One glutamate, on a helix of the bacterial XisI protein, lay within reach of both chains of a designed antibody Fv. Every structure and effect described here came from computer prediction of the interface, not from measurement.

The target sequence: MDKLNQYQTIIQDLLLEHAKTKPAYGDIEVDVSFDAERHHYQIWHTGWLQKRWVHHCPMHFTIRNNKIWLLANSTEYDLAQELVEQGVPKQDIVLGFHPSYMRELSDYAVG

The starting Fv: VH: EVQLQQSGPELEKPGASVKISCKASGYTFTIGRINWVKQSNGKSLEWIGNILPAFDRTSYNQKFKGRATLTVDKSSSTAYMQLKSLTSEDSAVYYCARNYRFSSVLAYWGQGTTLTVSS VL: DIQMTQSPASLSASVGETVTITCRASKNIGKFLAWYQQKQGKSPQLLVYNSKILNEGVPSRFSGSGSGTQFSLKINSLQPEDFGSYYCQHYYIPPYTFGGGTKLEIK

A model of the two together, with the target as the first chain:
């Protein structure tokens, strides 16, 4: 199987499952945004929490050079480990929200 | 403190099915994976698979896929492993185990459930 | 699947001796190796993870080493409570396979 197609499928399935859960408070919409041409896969939260406008991307993946880049995770879930449990090797996962020196200290790829 | 309490010993006939339970406490059940491990002949350890309770998301050792089914009951914080089409080779002790968060290392273990399959 | 080859299968030693158990992975697993101790009639218990990190409450006479494909568990100044079985396991990518075990018997 093409590695790119495999990783795209894993990411989309993961995000679709996470998107089924709405925030407990507020009038918040949860939407997925998949750009398969440029390989950006996101969940968005938009709406009102009391008097505050919420516009926030809690989960964001991209695929670059046959590696999965985790660009945002503001959830309590270990999204990188969820990829591992679905068969993505750790050397194909980059914690993109960390600077290079922190990625060198992690269990995942630097780039 | 994380605790995993398993159901009691099982005695079954070949061809039957069995369902072993693992009740968890001391952590947020929905985000913690429950792993299952088989120990044969008091020695050999085999990872069967795990489940993420929030989504019923499973990962199986291919050796057990199709024969083992992992499920959860979120309301009771209980994980289950079902084995179908039992043979004498399924006689073993079965453990549930919880990994550390952010890792798959098995940090917390249930007491084990002995399954005996005899004709 | 990544196979874990553990040796020796059994080992006898006296109190106070130093023993070493080894584990070889069929593929590079980085540092993602754990060691478990199992005493007779009990569940396995985590001793070492990430190849070298002692789990909470584990005596400092235990030490883990290695990375990639070759790993060791060393027990310095062996105590009577150290007898039992020892297993390595990788957790790099599923399936998370175990070594065959080492039974440590105290003379």
């Amino acid at each position: 199987m093409d590695k790119l197609n495999q990783y795209q499928t894993i990411i989309q399935d993961l995000l679709l499952e996470h998107a089924k859960t709405k925030p407990a408070y507020g009038d918040i919409e949860v939407d997925v945004s998949f750009d398969a041409e440029r390989h950006h896969y996101q969940i968005w939260h938009t709406g009102w929490l009391q008097k505050r406008w919420v516009h926030h991307c809690p989960m964001h993946f991209t695929i670059r050079n046959n590696k999965i880049w985790l660009l945002a995770n503001s959830t309590e879930y270990d999204l990188a480990q969820e990829l591992v449990e679905q068969g993505v090797p750790k050397q194909d996962i980059v914690l993109g929200f960390h600077p290079s020196y922190m990625r060198e200290l992690s269990d995942y790829a630097v780039g | 403190e994380v605790q995993l309490q398993q159901s009691g010993p099982e005695l079954e006939k070949p061809g039957a099915s069995v369902k072993i339970s693992c009740k968890a406490s001391g952590y947020t059940f929905t985000i913690g994976r429950i792993n299952w491990v088989k120990q044969s002949n008091g020695k050999s350890l085999e990872w069967i698979g795990n489940i993420l309770p929030a989504f019923d998301r499973t990962s199986y050792n291919q050796k057990f896929k199709g024969r083992a089914t992992l499920t959860v009951d979120k309301s009771s914080s209980t994980a289950y492993m079902q084995l179908k089409s039992l043979t004498s080779e399924d006689s073993a002790v079965y453990y549930c185990a919880r990994n550390y968060r952010f890792s798959s290392v098995l940090a917390y273990w249930g007491q084990g459930t002995t399954l005996t399959v005899s004709s | 699947d990544i196979q874990m080859t553990q040796s020796p299968a059994s080992l006898s030693a006296s109190v106070g001796e130093t023993v070493t158990i080894t584990c070889r992975a069929s593929k590079n697993i980085g540092k993602f190796l754990a060691w478990y101790q199992q005493k007779q009639g009990k569940s396995p218990q985590l001793l070492v993870y990430n190849s070298k990190i002692l789990n909470e409450g584990v005596p400092s006479r235990f030490s883990g080493s290695g990375s990639g494909t070759q790993f060791s568990l060393k027990i310095n100044s062996l105590q009577p409570e150290d007898f039992g079985s020892y297993y390595c396991q990788h957790y790099y990518i599923p399936p998370y396979t175990f070594g065959g075990g080492t039974k440590l018997e105290i003379k």

Binder residues carry H: or L: for the heavy or light chain, numbered sequentially rather than by an antibody scheme. Target residues have no prefix.

That glutamate, E85, accepted hydrogen bonds from H:N50 and L:Y96. To one side, the heavy chain covered E17, H18, E76 and Y77. To the other, the light chain met loops bearing P89, K90, Q91 and D107. Each variant was made from the best design so far, the parent sequence, and compared with it.

The first variant combined H:I31S, H:R33S and L:I93K, and predicted affinity was far lower. The original side chains had rested against E76 and Y77, E85, and G87 and P89, respectively. No reliable pose emerged, so lost packing was only a plausible explanation.

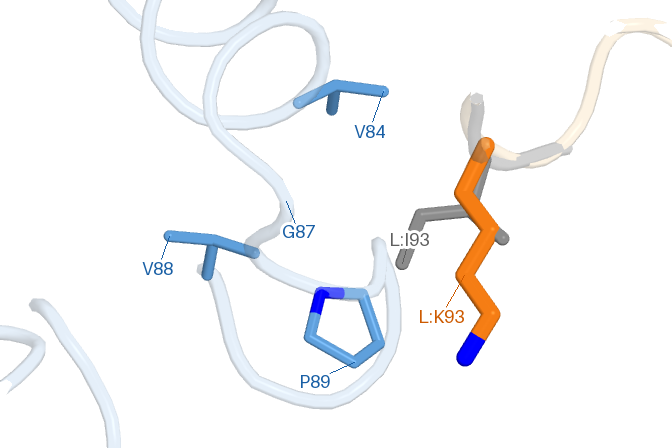
L:I93K near G87 and P89, overlaid on the parent pose, with the old side chain gray, the new one orange and target residues blue. Dashes in these pictures mark polar contacts in a single prediction; the description keeps to bonds found in a majority of the models.

H:F55W with L:I93K underperformed badly in silico. The phenylalanine, in CDR-H2, had lain against E17, H18 and Y77. The variant could not be placed with confidence, leaving it unclear whether the larger ring or the new charge was responsible.

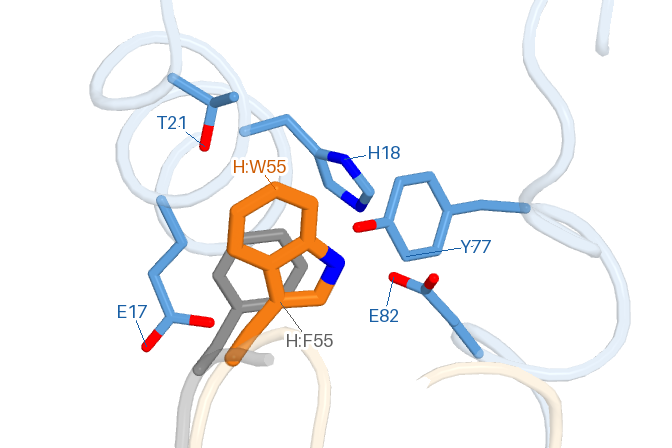
H:F55W overlaid on the parent pose, beside E17, H18 and Y77.

For H:N99R, H:F102K and L:Y91D, the predicted effect was strongly positive. In CDR-L3, a tyrosine that had only grazed K90 became an aspartate that formed a salt bridge and a backbone hydrogen bond with it. In CDR-H3, H:R99 brushed Q81, while H:K102 gave up the packing on D78. Elsewhere, H:R33 gained a salt bridge to E82. Charge pairing probably helped, though no mutation was tested alone. This became the parent sequence.

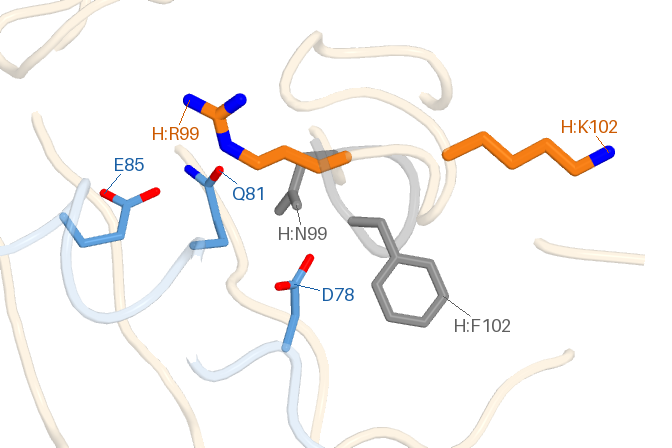
H:N99R and H:F102K, with D78, Q81 and E85.

H:T58S and L:F32E together lowered predicted affinity. The CDR-L1 phenylalanine had touched both K90 and D107. Glutamate paired with K90 but brought its negative charge close to D107, which may have outweighed the gain. H:S58 lost a faint contact with Q86.

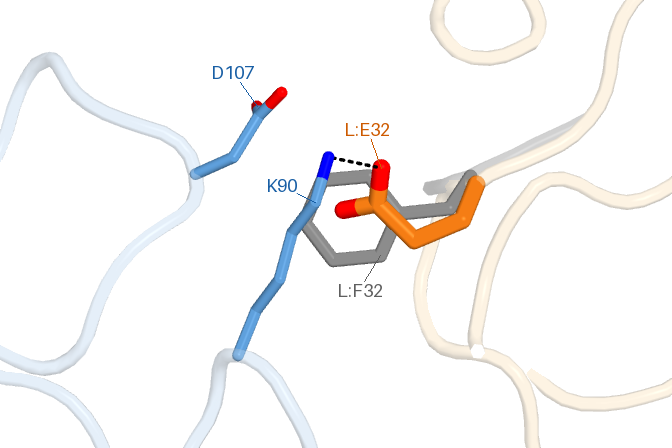
L:F32E beside K90 and D107.

The variant carrying H:L52D, H:R101P and L:I93M underperformed in silico. Aspartate in CDR-H2 sat near E82, a likely repulsion, and proline removed a light touch on D78. Methionine kept the contact with P89 and reached G87.

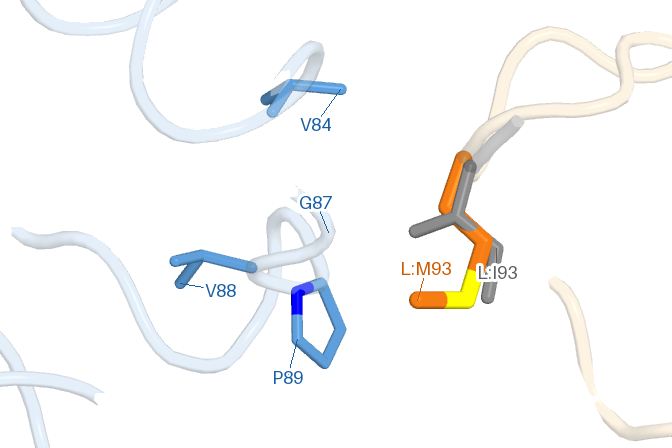
L:I93M near V84, G87 and P89.

With H:K102N and L:Y96Q, the predicted effect was negative. Neither residue at H:102 held a steady contact. L:Y96, however, had both packed against E85 and hydrogen-bonded to it, whereas glutamine hardly reached it, suggesting that the ring's size and reach mattered.

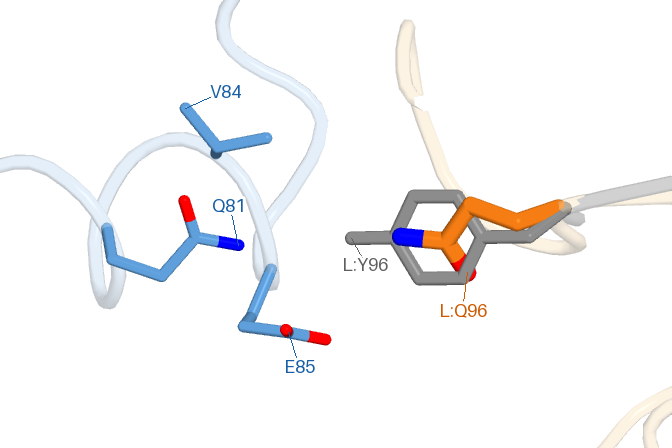
L:Y96Q with Q81, V84 and E85.

H:I31Y plus H:S104Y gave lower predicted affinity. In CDR-H1, tyrosine covered E76 and Y77 as isoleucine had. In CDR-H3, it lost the serine's hydrogen bond to K90 and found no replacement, perhaps the costlier change.

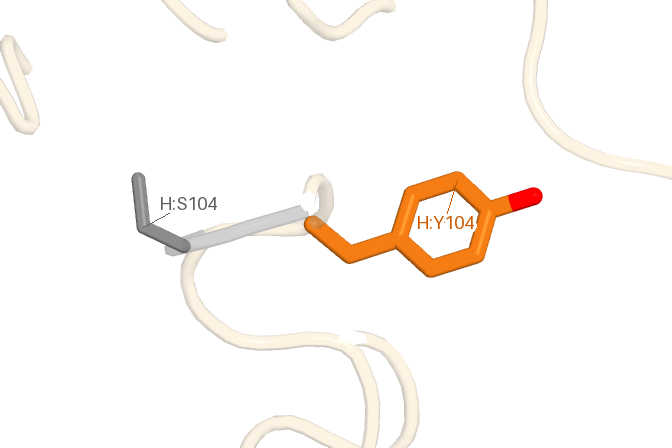
H:S104Y, with the parent overlaid on the new pose and no target residue near enough to draw.

Next came H:R57H, H:R101Y and L:N50R, which underperformed in silico. Histidine traded several glancing contacts for a hydrogen bond to Q86, and H:Y101 lost touch with D78. In CDR-L2, arginine replaced a hydrogen bond to D107 with a salt bridge. These mostly attractive contacts did not explain the result.

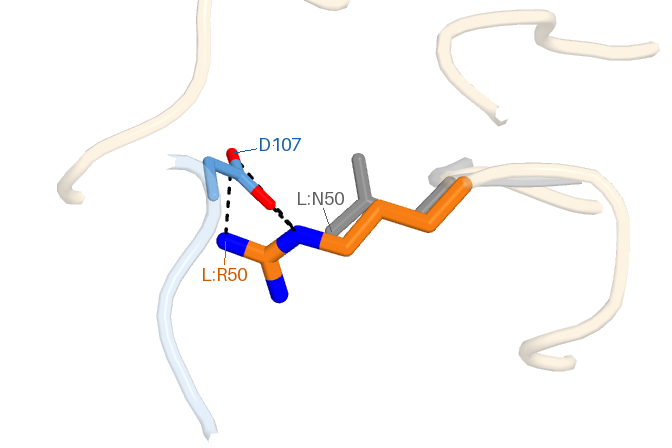
L:N50R beside D107.

L:I93M and L:P94V raised predicted affinity. These CDR-L3 neighbours kept their respective partners, P89 and E85. Around them, L:Y92 gained a backbone-to-backbone hydrogen bond with K90, H:S104 bonded to Q81, and H:S59 settled against E85, so the loop may have seated the Fv differently. Both mutations entered the parent sequence.

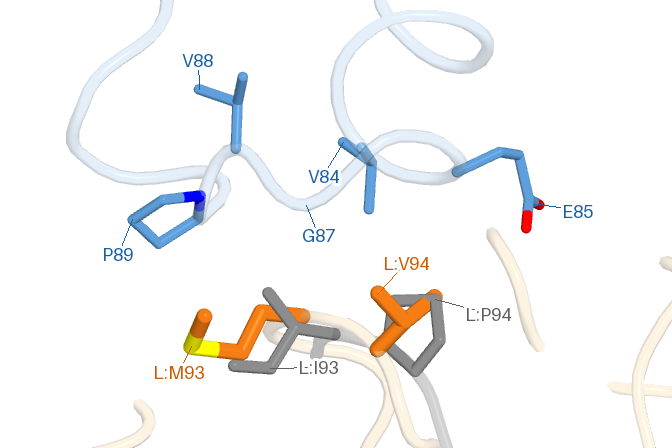
L:I93M and L:P94V near E85, G87 and P89.

For H:F55L with L:D91Y, the predicted effect was strongly negative. The pair removed the ring lying against E17, H18 and Y77 and the charge paired with K90. Either loss could have mattered, and there was no dependable pose to inspect.

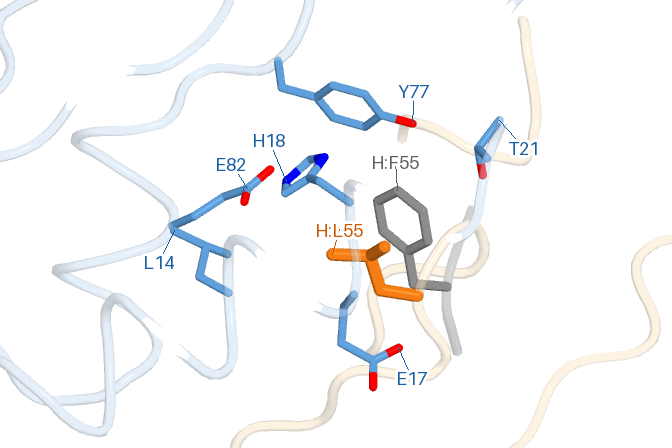
H:F55L among E17, H18 and Y77.

H:I31G, L:D91T and L:V94A left predicted affinity much lower. Glycine only skimmed E76 and Y77, and alanine no longer held E85. Threonine kept the backbone hydrogen bond to K90 but could not supply the salt bridge. The variant apparently gave up too much packing and charge pairing at once.

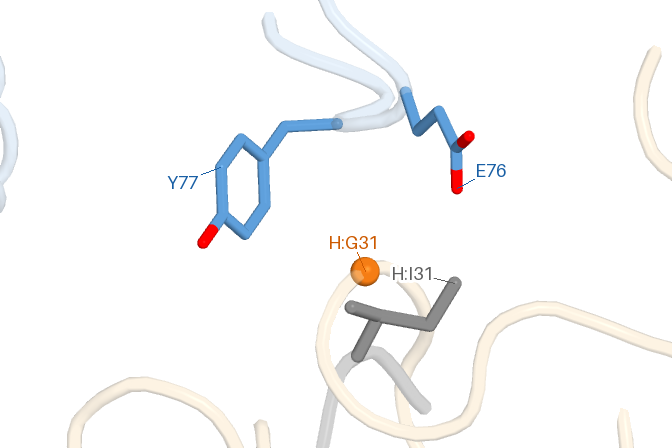
H:I31G beside E76 and Y77.

The pair H:F55I and H:S104Y underperformed by a wide margin in silico. Isoleucine retained H18 but lost E17 and Y77, as if a branched chain could not span what the flat ring had. Tyrosine leaned on Q81 without the serine's hydrogen bond.

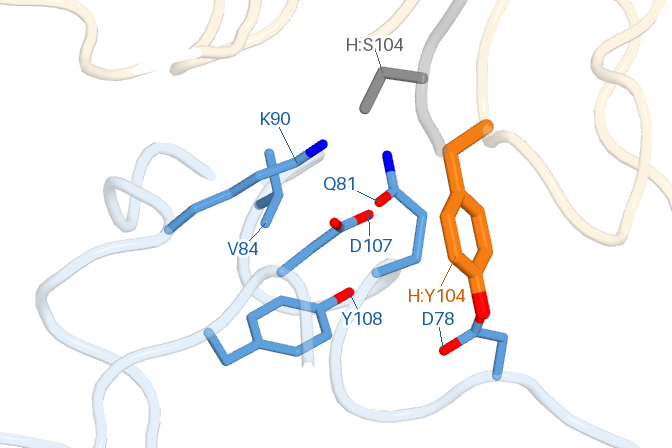
H:S104Y with D78, Q81, K90 and D107.

With H:F55G, H:R57I and H:S104H, predicted affinity was again far lower. Glycine left only a trace of contact with E17, and the packing of H:I57 there seemingly did not compensate. Histidine at H:104 also exchanged the Q81 hydrogen bond for simple contact.

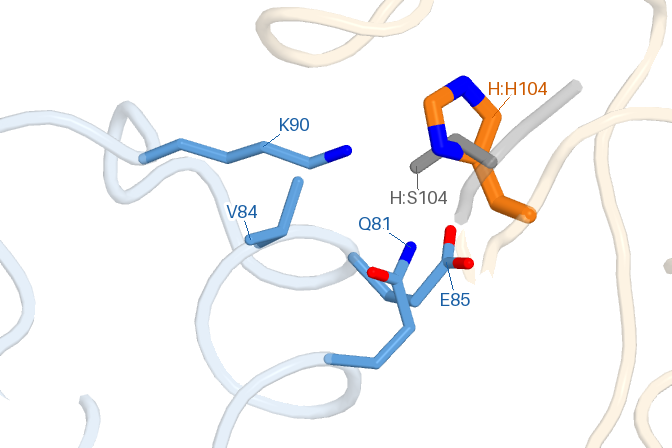
H:S104H near Q81, E85 and K90.

H:L52Y and L:Y92S had a large negative predicted effect. H:Y52 stayed as marginal to Y77 and E82 as leucine had been. Serine preserved the backbone bond with K90 but lost the ring's packing against P89 and Q91. Farther away, H:I31 lost its packing on E76 and Y77, hinting at a wider shift.

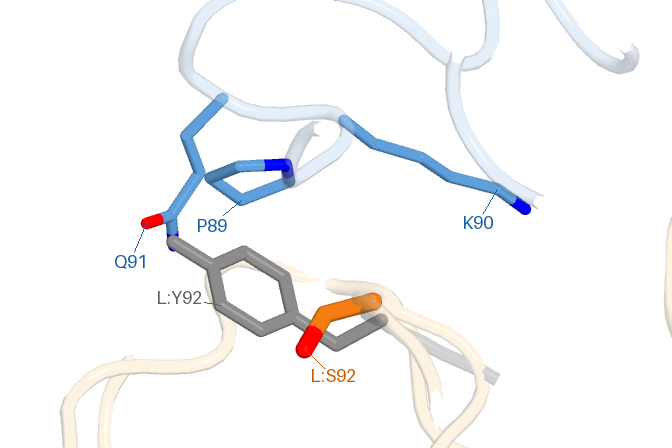
L:Y92S beside P89, K90 and Q91.

At the same positions, H:L52P and L:Y92N greatly underperformed in silico. Proline made no lasting contact, and asparagine, like serine, kept only the backbone bond. The repeated pattern suggested a role for the tyrosine ring, although H:52 had changed both times.

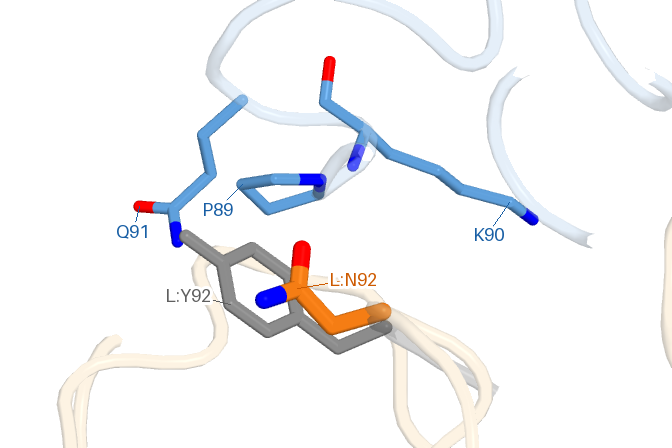
L:Y92N beside P89, K90 and Q91.

L:G30V with L:F32Y gave higher predicted affinity. Valine reached Q91, where glycine had offered no contact. Tyrosine kept the ring against K90 and D107, added packing on Q91, and hydrogen-bonded to Q91 and the D107 backbone. Unlike the earlier glutamate, it supplied polarity without charge, which probably suited this mixed surface. Both mutations were kept, although L:D91 now lay near the like-charged D107.

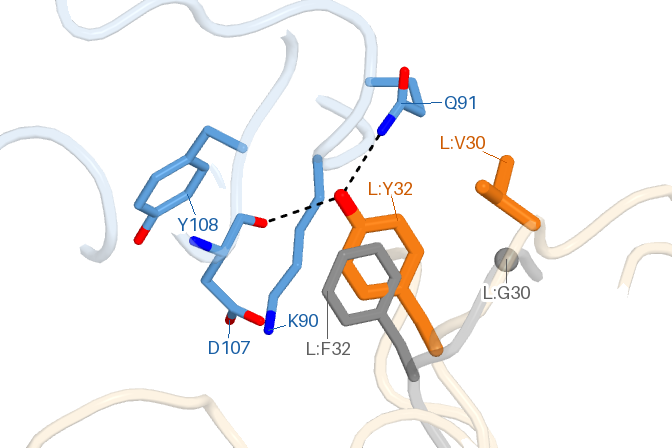
L:F32Y and L:G30V with K90, Q91 and D107.

That variant was the best overall, with predicted affinity far above the start. It carried H:N99R, H:F102K, L:G30V, L:F32Y, L:Y91D, L:I93M and L:P94V.

Its sequence: VH: EVQLQQSGPELEKPGASVKISCKASGYTFTIGRINWVKQSNGKSLEWIGNILPAFDRTSYNQKFKGRATLTVDKSSSTAYMQLKSLTSEDSAVYYCARRYRKSSVLAYWGQGTTLTVSS VL: DIQMTQSPASLSASVGETVTITCRASKNIVKYLAWYQQKQGKSPQLLVYNSKILNEGVPSRFSGSGSGTQFSLKINSLQPEDFGSYYCQHDYMVPYTFGGGTKLEIK

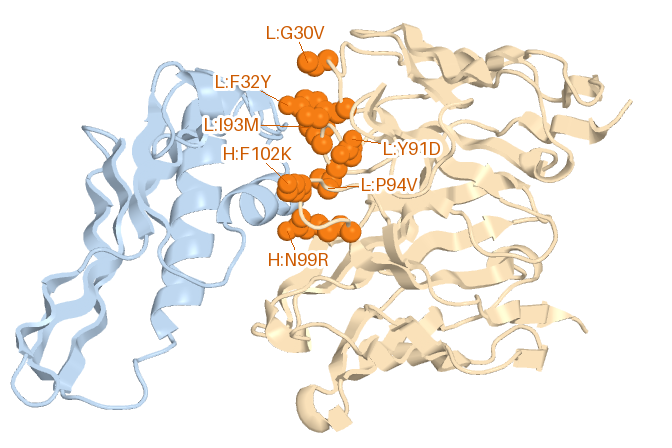
The whole final complex, with the target pale blue, the binder pale orange and side chains changed from the start as orange spheres.

Because mutations came in groups, the preferences of single positions remained inferences. On the light chain, the predictions favored an acid at L:91 facing K90, tyrosines at L:32 and L:92 around K90 and Q91, and another at L:96 holding E85. Nonpolar side chains at L:30, L:93 and L:94 covered Q91, P89 and E85. On the heavy chain, they favored phenylalanine at H:55 across E17, H18 and Y77, isoleucine at H:31, a small hydrogen-bonding residue at H:104, and arginines at H:33 and H:99 paired with E82 and D78.

They disfavored variants that stripped away those rings, enlarged H:104, put lysine at L:93, or placed acids at H:52 or L:32, next to the target's own.